# Fitting a nanobody to a bacterial isomerase

A glycine sits in a surface loop of bacterial 5-carboxymethyl-2-hydroxymuconate isomerase, and with no side chain in the way, its backbone is open to a partner. This enzyme was the target for a 118-residue nanobody.

Target sequence: MPHFIIDCSQDILQQRSPDELMDTVYKAADETGLFAPNDIKVRLQPYQYYRLGTDKRSFLHVFGYIMEGRSKEQKANLSRQICIRLSELLADISFLSVNISDFETATYSNKALIHPENTDKDRHFGL

Starting nanobody: QVQLVETGGGLVQPGGSLKLSCAASGSSIRLYVMGWYRQAPGKQRELVATMYYNGLTDSEDSVKGRFTISRDNAKNTVYLQMNSLKPEDTAVYYCNAISDSEIYENYWGQGTQVTVSS

Co-folded model of the target and the binder:
Amino acid sequence: MPHFIIDCSQDILQQRSPDELMDTVYKAADETGLFAPNDIKVRLQPYQYYRLGTDKRSFLHVFGYIMEGRSKEQKANLSRQICIRLSELLADISFLSVNISDFETATYSNKALIHPENTDKDRHFGL
Amino acid sequence: QVQLVETGGGLVQPGGSLKLSCAASGSSIRLYVMGWYRQAPGKQRELVATMYYNGLTDSEDSVKGRFTISRDNAKNTVYLQMNSLKPEDTAVYYCNAISDSEIYENYWGQGTQVTVSS
Repeated sequence: MPHFIIDCSQDILQQRSPDELMDTVYKAADETGLFAPNDIKVRLQPYQYYRLGTDKRSFLHVFGYIMEGRSKEQKANLSRQICIRLSELLADISFLSVNISDFETATYSNKALIHPENTDKDRHFGL
Repeated sequence: QVQLVETGGGLVQPGGSLKLSCAASGSSIRLYVMGWYRQAPGKQRELVATMYYNGLTDSEDSVKGRFTISRDNAKNTVYLQMNSLKPEDTAVYYCNAISDSEIYENYWGQGTQVTVSS
């Protein structure tokens, strides 16, 4: 269930399309081998309004959220690979950064967890 | 409902070799990122080696070049070949299987003791 959220200044989209940016993040994450191929989710939100330092004009940050249980070294490699691939695409960007945060299993839920295979019937009305 | 069973631990002299096995049952190991961890007395558990979904492998710097993870899908078994063993490698070694699909799964074996001393 990995989620990667691209926040960026809107001017970035004049340089690279949303599809190209999202595909770059997707491929970088997939190439680590940490995730099953079809589990990676990437989305992009451009910001029209933002404030940076006096000489800074652009930013892109990737928030990576993955389930707990990976080592710090595995997470560090994930963030580094995403950052490297994006830096090749955006040579003149003012700020480029990536972080990886864990979901806690105790507080995480999804559709498969609330629709158990072992005893419960389909939840036609609870979807 | 995956069970992992480690075997192959034991006492070995410095410079020796051991091959650990992790036999899995209840699901195919191909569906998991497989790992070996170790825990020395008084230390936190640390990652030693990983087998990723795409067939890439990795190992911690302290064991790089000495330890190799491999798998045999037909036997549903993951291995850790440990060469050039040092006293610092003394620990309980654990097999781990993680799946981060729609249902999070994280399984551990009970561990096997490796002791390196003269």

Every structure and outcome here was computed, and none was measured. Numbering runs sequentially along each chain, without an antibody scheme.

In the starting model, the nanobody's CDR2 loop lay against that glycine, target G33, while CDR3 reached target M1 and the stretch from M67 to R70. A script made each candidate by mutating the template, meaning the best nanobody so far.

## 1. Y53V

When Y53V was introduced into the template, predicted binding weakened. In CDR2, Y53 had rested against target G33, L34, F35 and A36. Valine kept the backbone hydrogen bond and packing with G33 but lost the rest, suggesting it was too short to cover the loop.

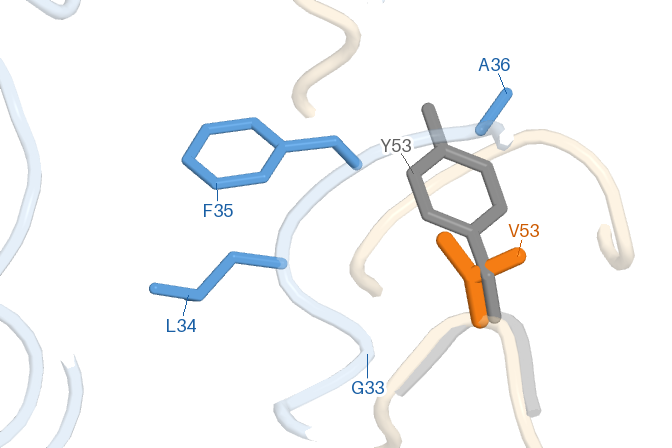
Y53V beside target G33 through A36, with the old side chain gray, the new one orange and the target residues blue. Each close-up shows one of several predicted models, with close polar atoms joined by dashes; the text counts only contacts that most of the models share.

## 2. Y53I+Y104V

Per the model, Y53I+Y104V probably left recognition about the same, so the template stayed. Binder I53 kept the backbone bond to target G33 and reached F35. In CDR3, V104 gave up a hydrogen bond to the target's E68 backbone but added Y108 to its contacts with M67 and T105. Binder I98 and D100 also picked up contacts, so gains may have offset losses.

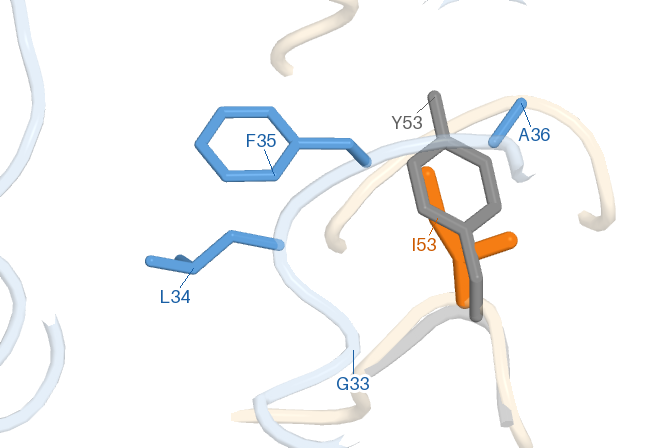
Y53I beside target G33, L34, F35 and A36.

## 3. N54R

Honestly, the N54R mutant looked like a big step backward in the prediction. In CDR2, N54 had hydrogen-bonded to the backbone of target E31 and nestled against G33. With arginine, the nanobody could not be placed reliably. A long, charged side chain may fit poorly where a short amide approaches the backbone so closely.

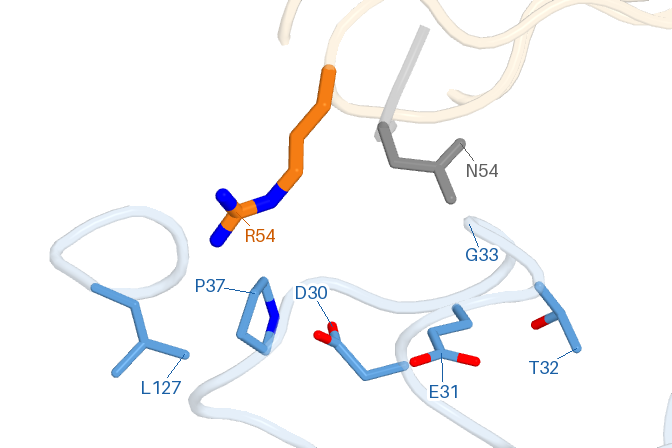
N54R with target D30 through G33, P37 and L127.

## 4. Y52H+N54H

Carrying Y52H+N54H, the modelled complex appeared far less stable than the template. In CDR2, Y52 had lain across target G33 and L34, close to binder N54. No dependable binding arrangement emerged, so the loss could not be traced to either histidine.

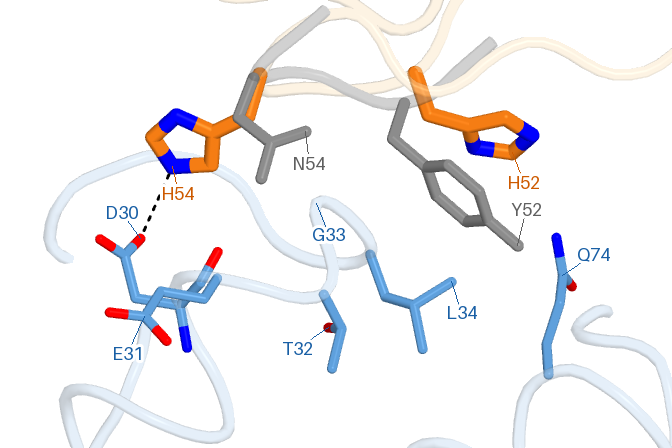
Y52H+N54H with target D30 through L34 and Q74.

## 5. N54Y+S101K

Due to N54Y+S101K, the predicted interaction was undermined. A bulky ring replaced the amide that had bonded to target E31, while lysine replaced a CDR3 serine that only grazed target M1 and D39. The resulting structure was too uncertain to show what either new side chain did.

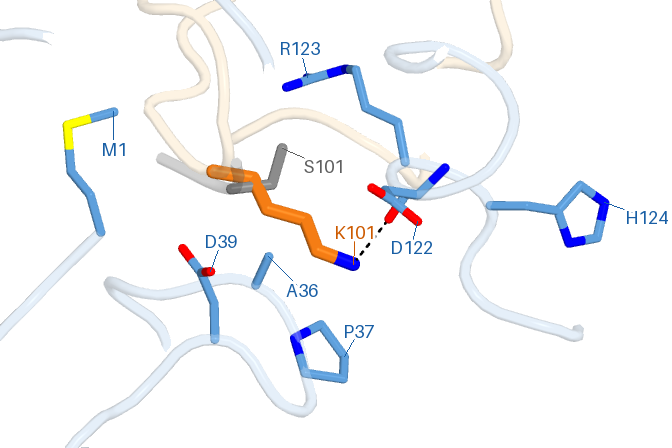
S101K with target M1, D39 and D122 through H124.

## 6. Y52F+S101D

Versus the template, Y52F+S101D was predicted to bind worse. Binder F52 still covered target G33 and L34, and D101 gained a backbone bond to target M1, a salt bridge to K121 and contact with H124. These contacts did not explain the decline. The missing hydroxyl or the added negative charge might have carried a cost.

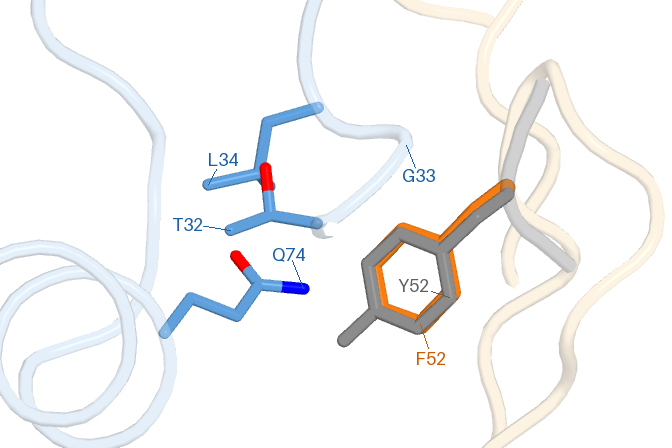
Y52F beside target T32, G33, L34 and Q74.

## 7. D100L

When D100L entered the template, predicted binding fell sharply. In CDR3, D100 had formed a salt bridge with target R70, leaned on M67 and bonded backbone to backbone with M1. Leucine cannot pair with arginine's positive charge, which may be why no trustworthy complex emerged.

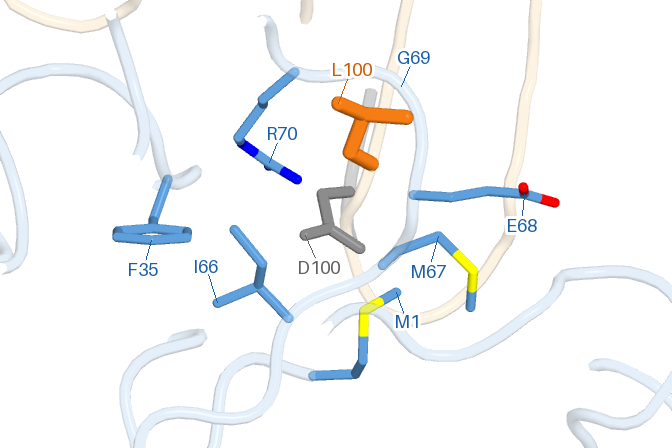
D100L with target M1, F35 and I66 through R70.

## 8. T50I

Per the model, T50I probably impaired recognition severely. The hydrogen bond from T50 in CDR2 to target Q74 was one an isoleucine side chain could not make, and the nanobody's placement became uncertain. Either lost polarity or extra bulk could have been responsible.

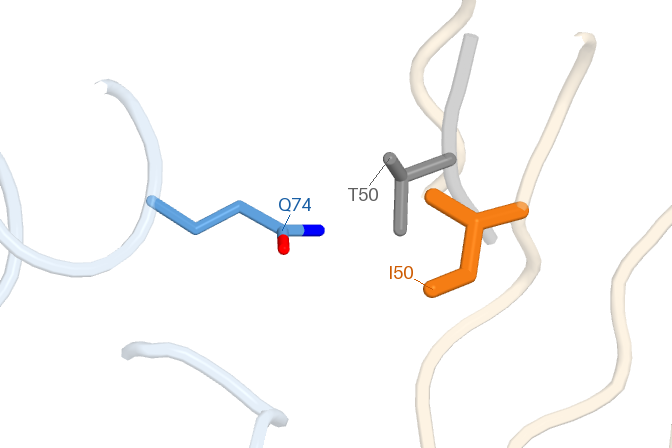
T50I beside target Q74.

## 9. Y52S+N54A

Frankly, the modelled Y52S+N54A mutant looked like a major setback. It stripped CDR2 of both the ring covering target G33 and L34 and the amide reaching E31. No convincing arrangement was found, perhaps because the small replacements left too little to hold this loop.

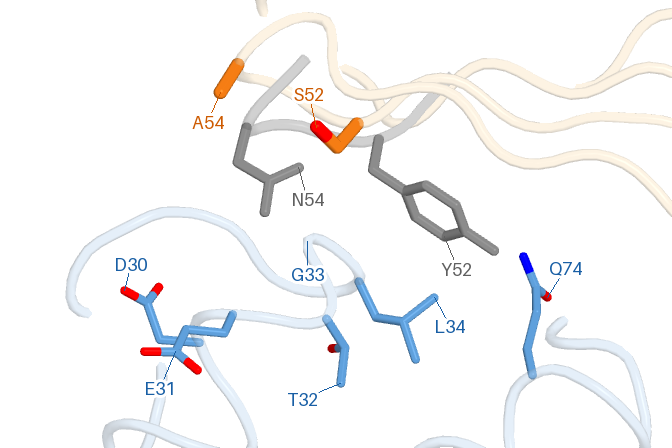
Y52S+N54A with target D30 through L34 and Q74.

## 10. Y53L+Y104M

With Y53L+Y104M, the predicted complex appeared more stable, and this candidate became the template. Binder L53 kept the backbone bond to target G33 and settled against F35. Binder M104 lost the bond to target E68 but touched M1 and Y108 as well as M67 and T105.

The nanobody also shifted, and its I98 met target R70. Flexible, nonpolar side chains may have allowed a better fit, though neither mutation was tested alone.

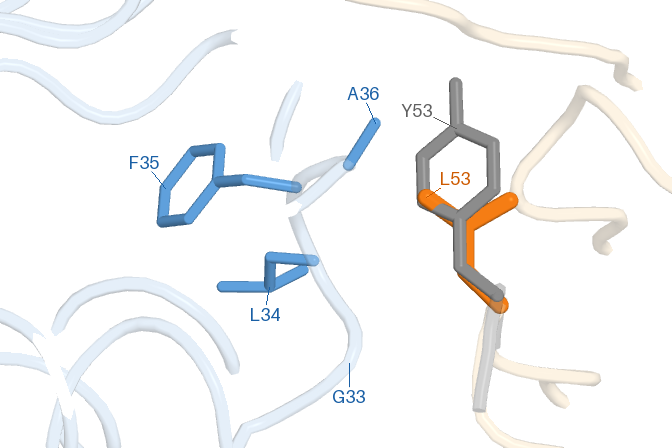
Y53L beside target G33, L34, F35 and A36.

## 11. I98Y

Due to I98Y, the computed interaction was reinforced, and the mutation was carried forward. In CDR3, isoleucine had offered only packing, against target M67, G69 and R70. Tyrosine kept the G69 and R70 contacts and hydrogen-bonded to the E68 backbone. A ring with a polar tip plausibly suits a loop that offers both a resting surface and exposed backbone.

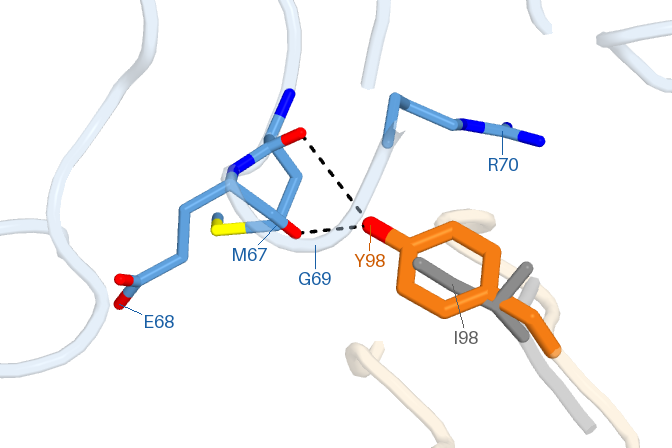
I98Y beside target M67, E68, G69 and R70.

## 12. N54V+I103P

Against the template, N54V+I103P was expected to bind far worse, and its placement was unreliable. Valine removed the amide that reached target E31. Proline replaced a CDR3 isoleucine resting on target L113 and may have constrained the binder's loop. Either could have done the damage.

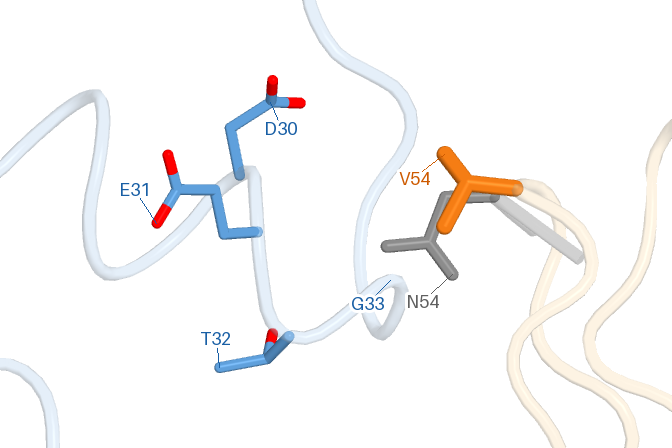
N54V laid onto the earlier design's pose, beside target D30 through G33.

## 13. N54M+D100G

When N54M+D100G was introduced, predicted binding weakened greatly. The pair removed the side chains behind the hydrogen bond to target E31 and the salt bridge to R70. It also removed a likely repulsion between binder D100 and target D39, yet no credible binding geometry remained.

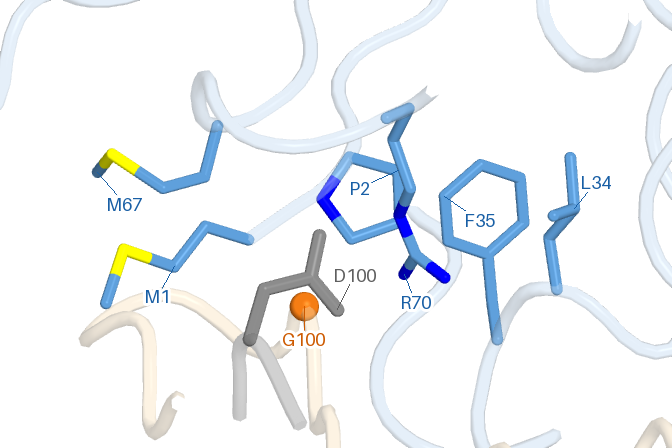
D100G laid onto the earlier design's pose, near target M1, F35, M67 and R70.

## 14. Y52S+L56F

According to the model, Y52S+L56F probably hurt recognition badly. Serine again removed the ring over target G33 and L34, while phenylalanine enlarged a CDR2 residue that had only brushed target E31. As with the earlier Y52S candidate, the complex was poorly defined, which cast suspicion on the shared mutation without isolating it.

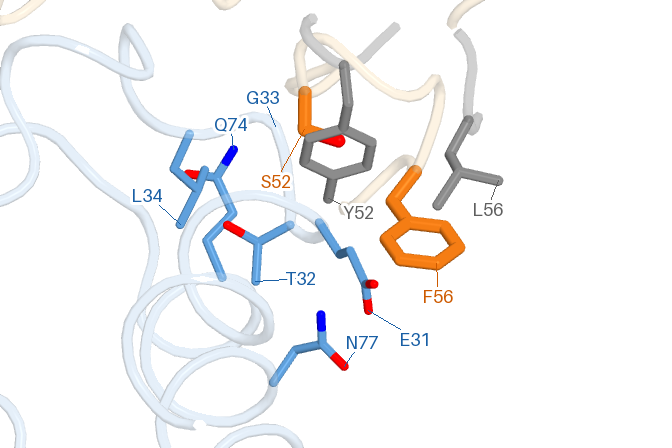
Y52S+L56F with target E31 through L34, Q74 and N77.

## 15. I103G+M104R

Honestly, the I103G+M104R mutant looked like an improvement in the prediction, and it became the template. Binder R104 kept methionine's contacts with target M67 and T105, added packing on E68 and restored the hydrogen bond to its backbone. Arginine's long stem and polar tip could serve both roles.

Binder G103 only skimmed target L113, where isoleucine had packed, but may have loosened CDR3 usefully. Elsewhere, binder Y32 and E102 gained contacts with target K121, while E102 lost its bond to target N110. The credit belonged to the pair.

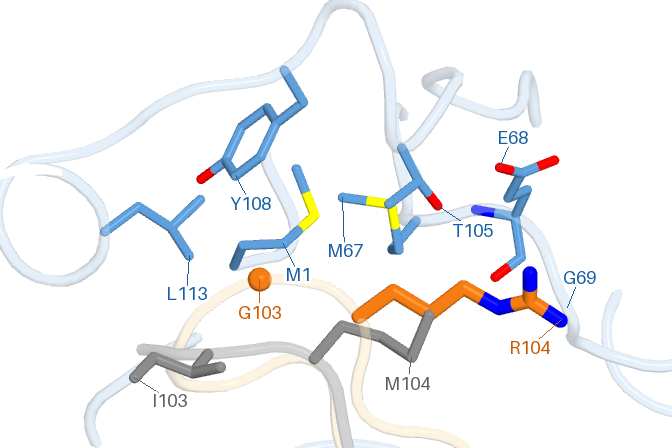
I103G+M104R with target M67, E68, T105, Y108 and L113.

## 16. Y98I+G103S

Carrying Y98I+G103S, the modelled complex appeared much less stable than the template. Binder I98 still touched target G69 and R70 but lacked tyrosine's hydrogen bonds to the M67 and E68 backbone. Binder S103 hardly engaged target L113. The nanobody shifted, and its CDR1 lost hold of target K121. This fitted the earlier benefit of tyrosine, although serine may have contributed.

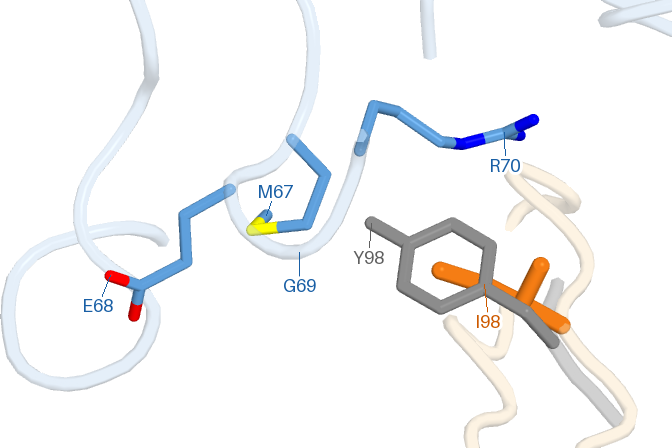
Y98I beside target M67, E68, G69 and R70.

## 17. G103I+E105W

Owing to G103I+E105W, the predicted interaction was heavily undermined. Binder I103 reached target L113, N118 and R123. Also in CDR3, W105 traded glutamate's salt bridge with target K121 for packing on D120 and R123. The nanobody moved, and its L31 and Y32 lost target K121 too. The added bulk apparently could not replace the network around that lysine.

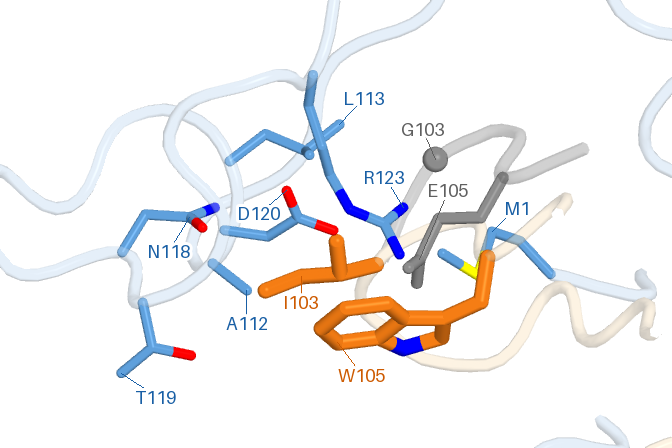
G103I+E105W with target L113, N118, D120 and R123.

## 18. Y52N+E102D

Versus the template, Y52N+E102D was predicted to bind far worse, with no reliable structure. In CDR3, E102 had hydrogen-bonded to target T119 and H124 and formed a salt bridge with R123. Aspartate kept the charge but may have lacked the reach, while asparagine removed the ring over target G33 and L34.

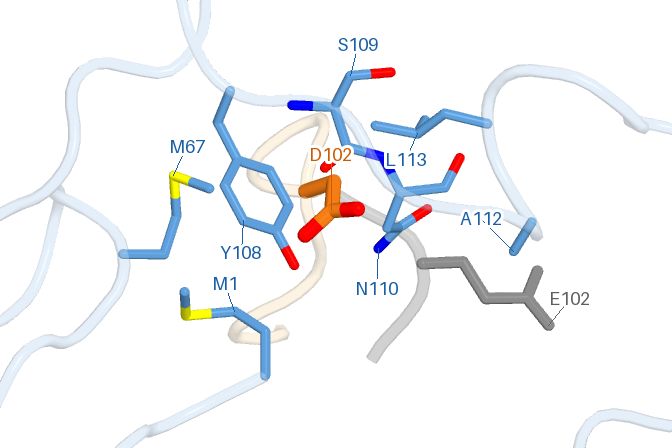
E102D laid onto the earlier design's pose, near target Y108, N110, A112 and L113.

## The best design

Candidate 15, carrying Y53L+I98Y+I103G+Y104R relative to the start, was the overall best and was predicted to bind far better than the original nanobody.

Final sequence: QVQLVETGGGLVQPGGSLKLSCAASGSSIRLYVMGWYRQAPGKQRELVATMYLNGLTDSEDSVKGRFTISRDNAKNTVYLQMNSLKPEDTAVYYCNAYSDSEGRENYWGQGTQVTVSS

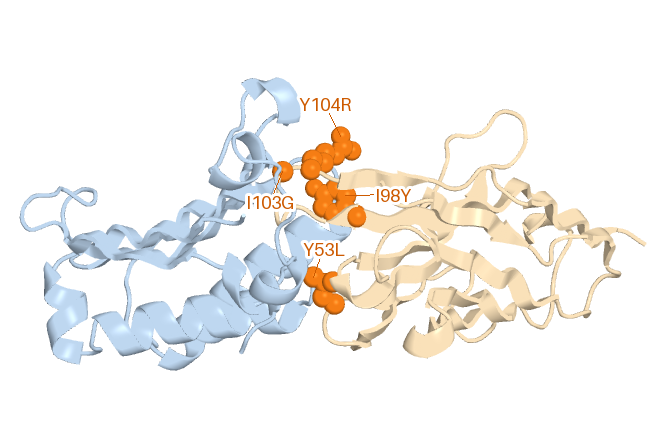
The final complex, with the target pale blue, the binder pale orange and side chains that differ from the start as orange spheres.

## What this target wants

At the target's G33 loop, the predictions favored tyrosine at binder position 52, asparagine at 54, and a side chain at 53 that reaches target F35, such as leucine. Threonine was preferred to isoleucine at binder position 50, although its bond to target Q74 was absent from the final model.

Along target M67 to R70, they favored binder residues that combine packing with polar bonds: Y98 and R104 for the exposed backbone, and D100 for the arginine. R104 arrived together with G103, leaving I98Y as the only gain shown in isolation. The target's basic K121 and R123 were met by binder E105 and E102, with CDR1 adding support at K121.

The predictions argued against valine at binder position 53, arginine at 54 and leucine at 100. Every other candidate that replaced Y52, N54 or an acidic CDR3 residue also fell behind, though always with a second mutation present. Extra contacts alone were a poor guide, and the favored designs kept those residues while refining the fit around them.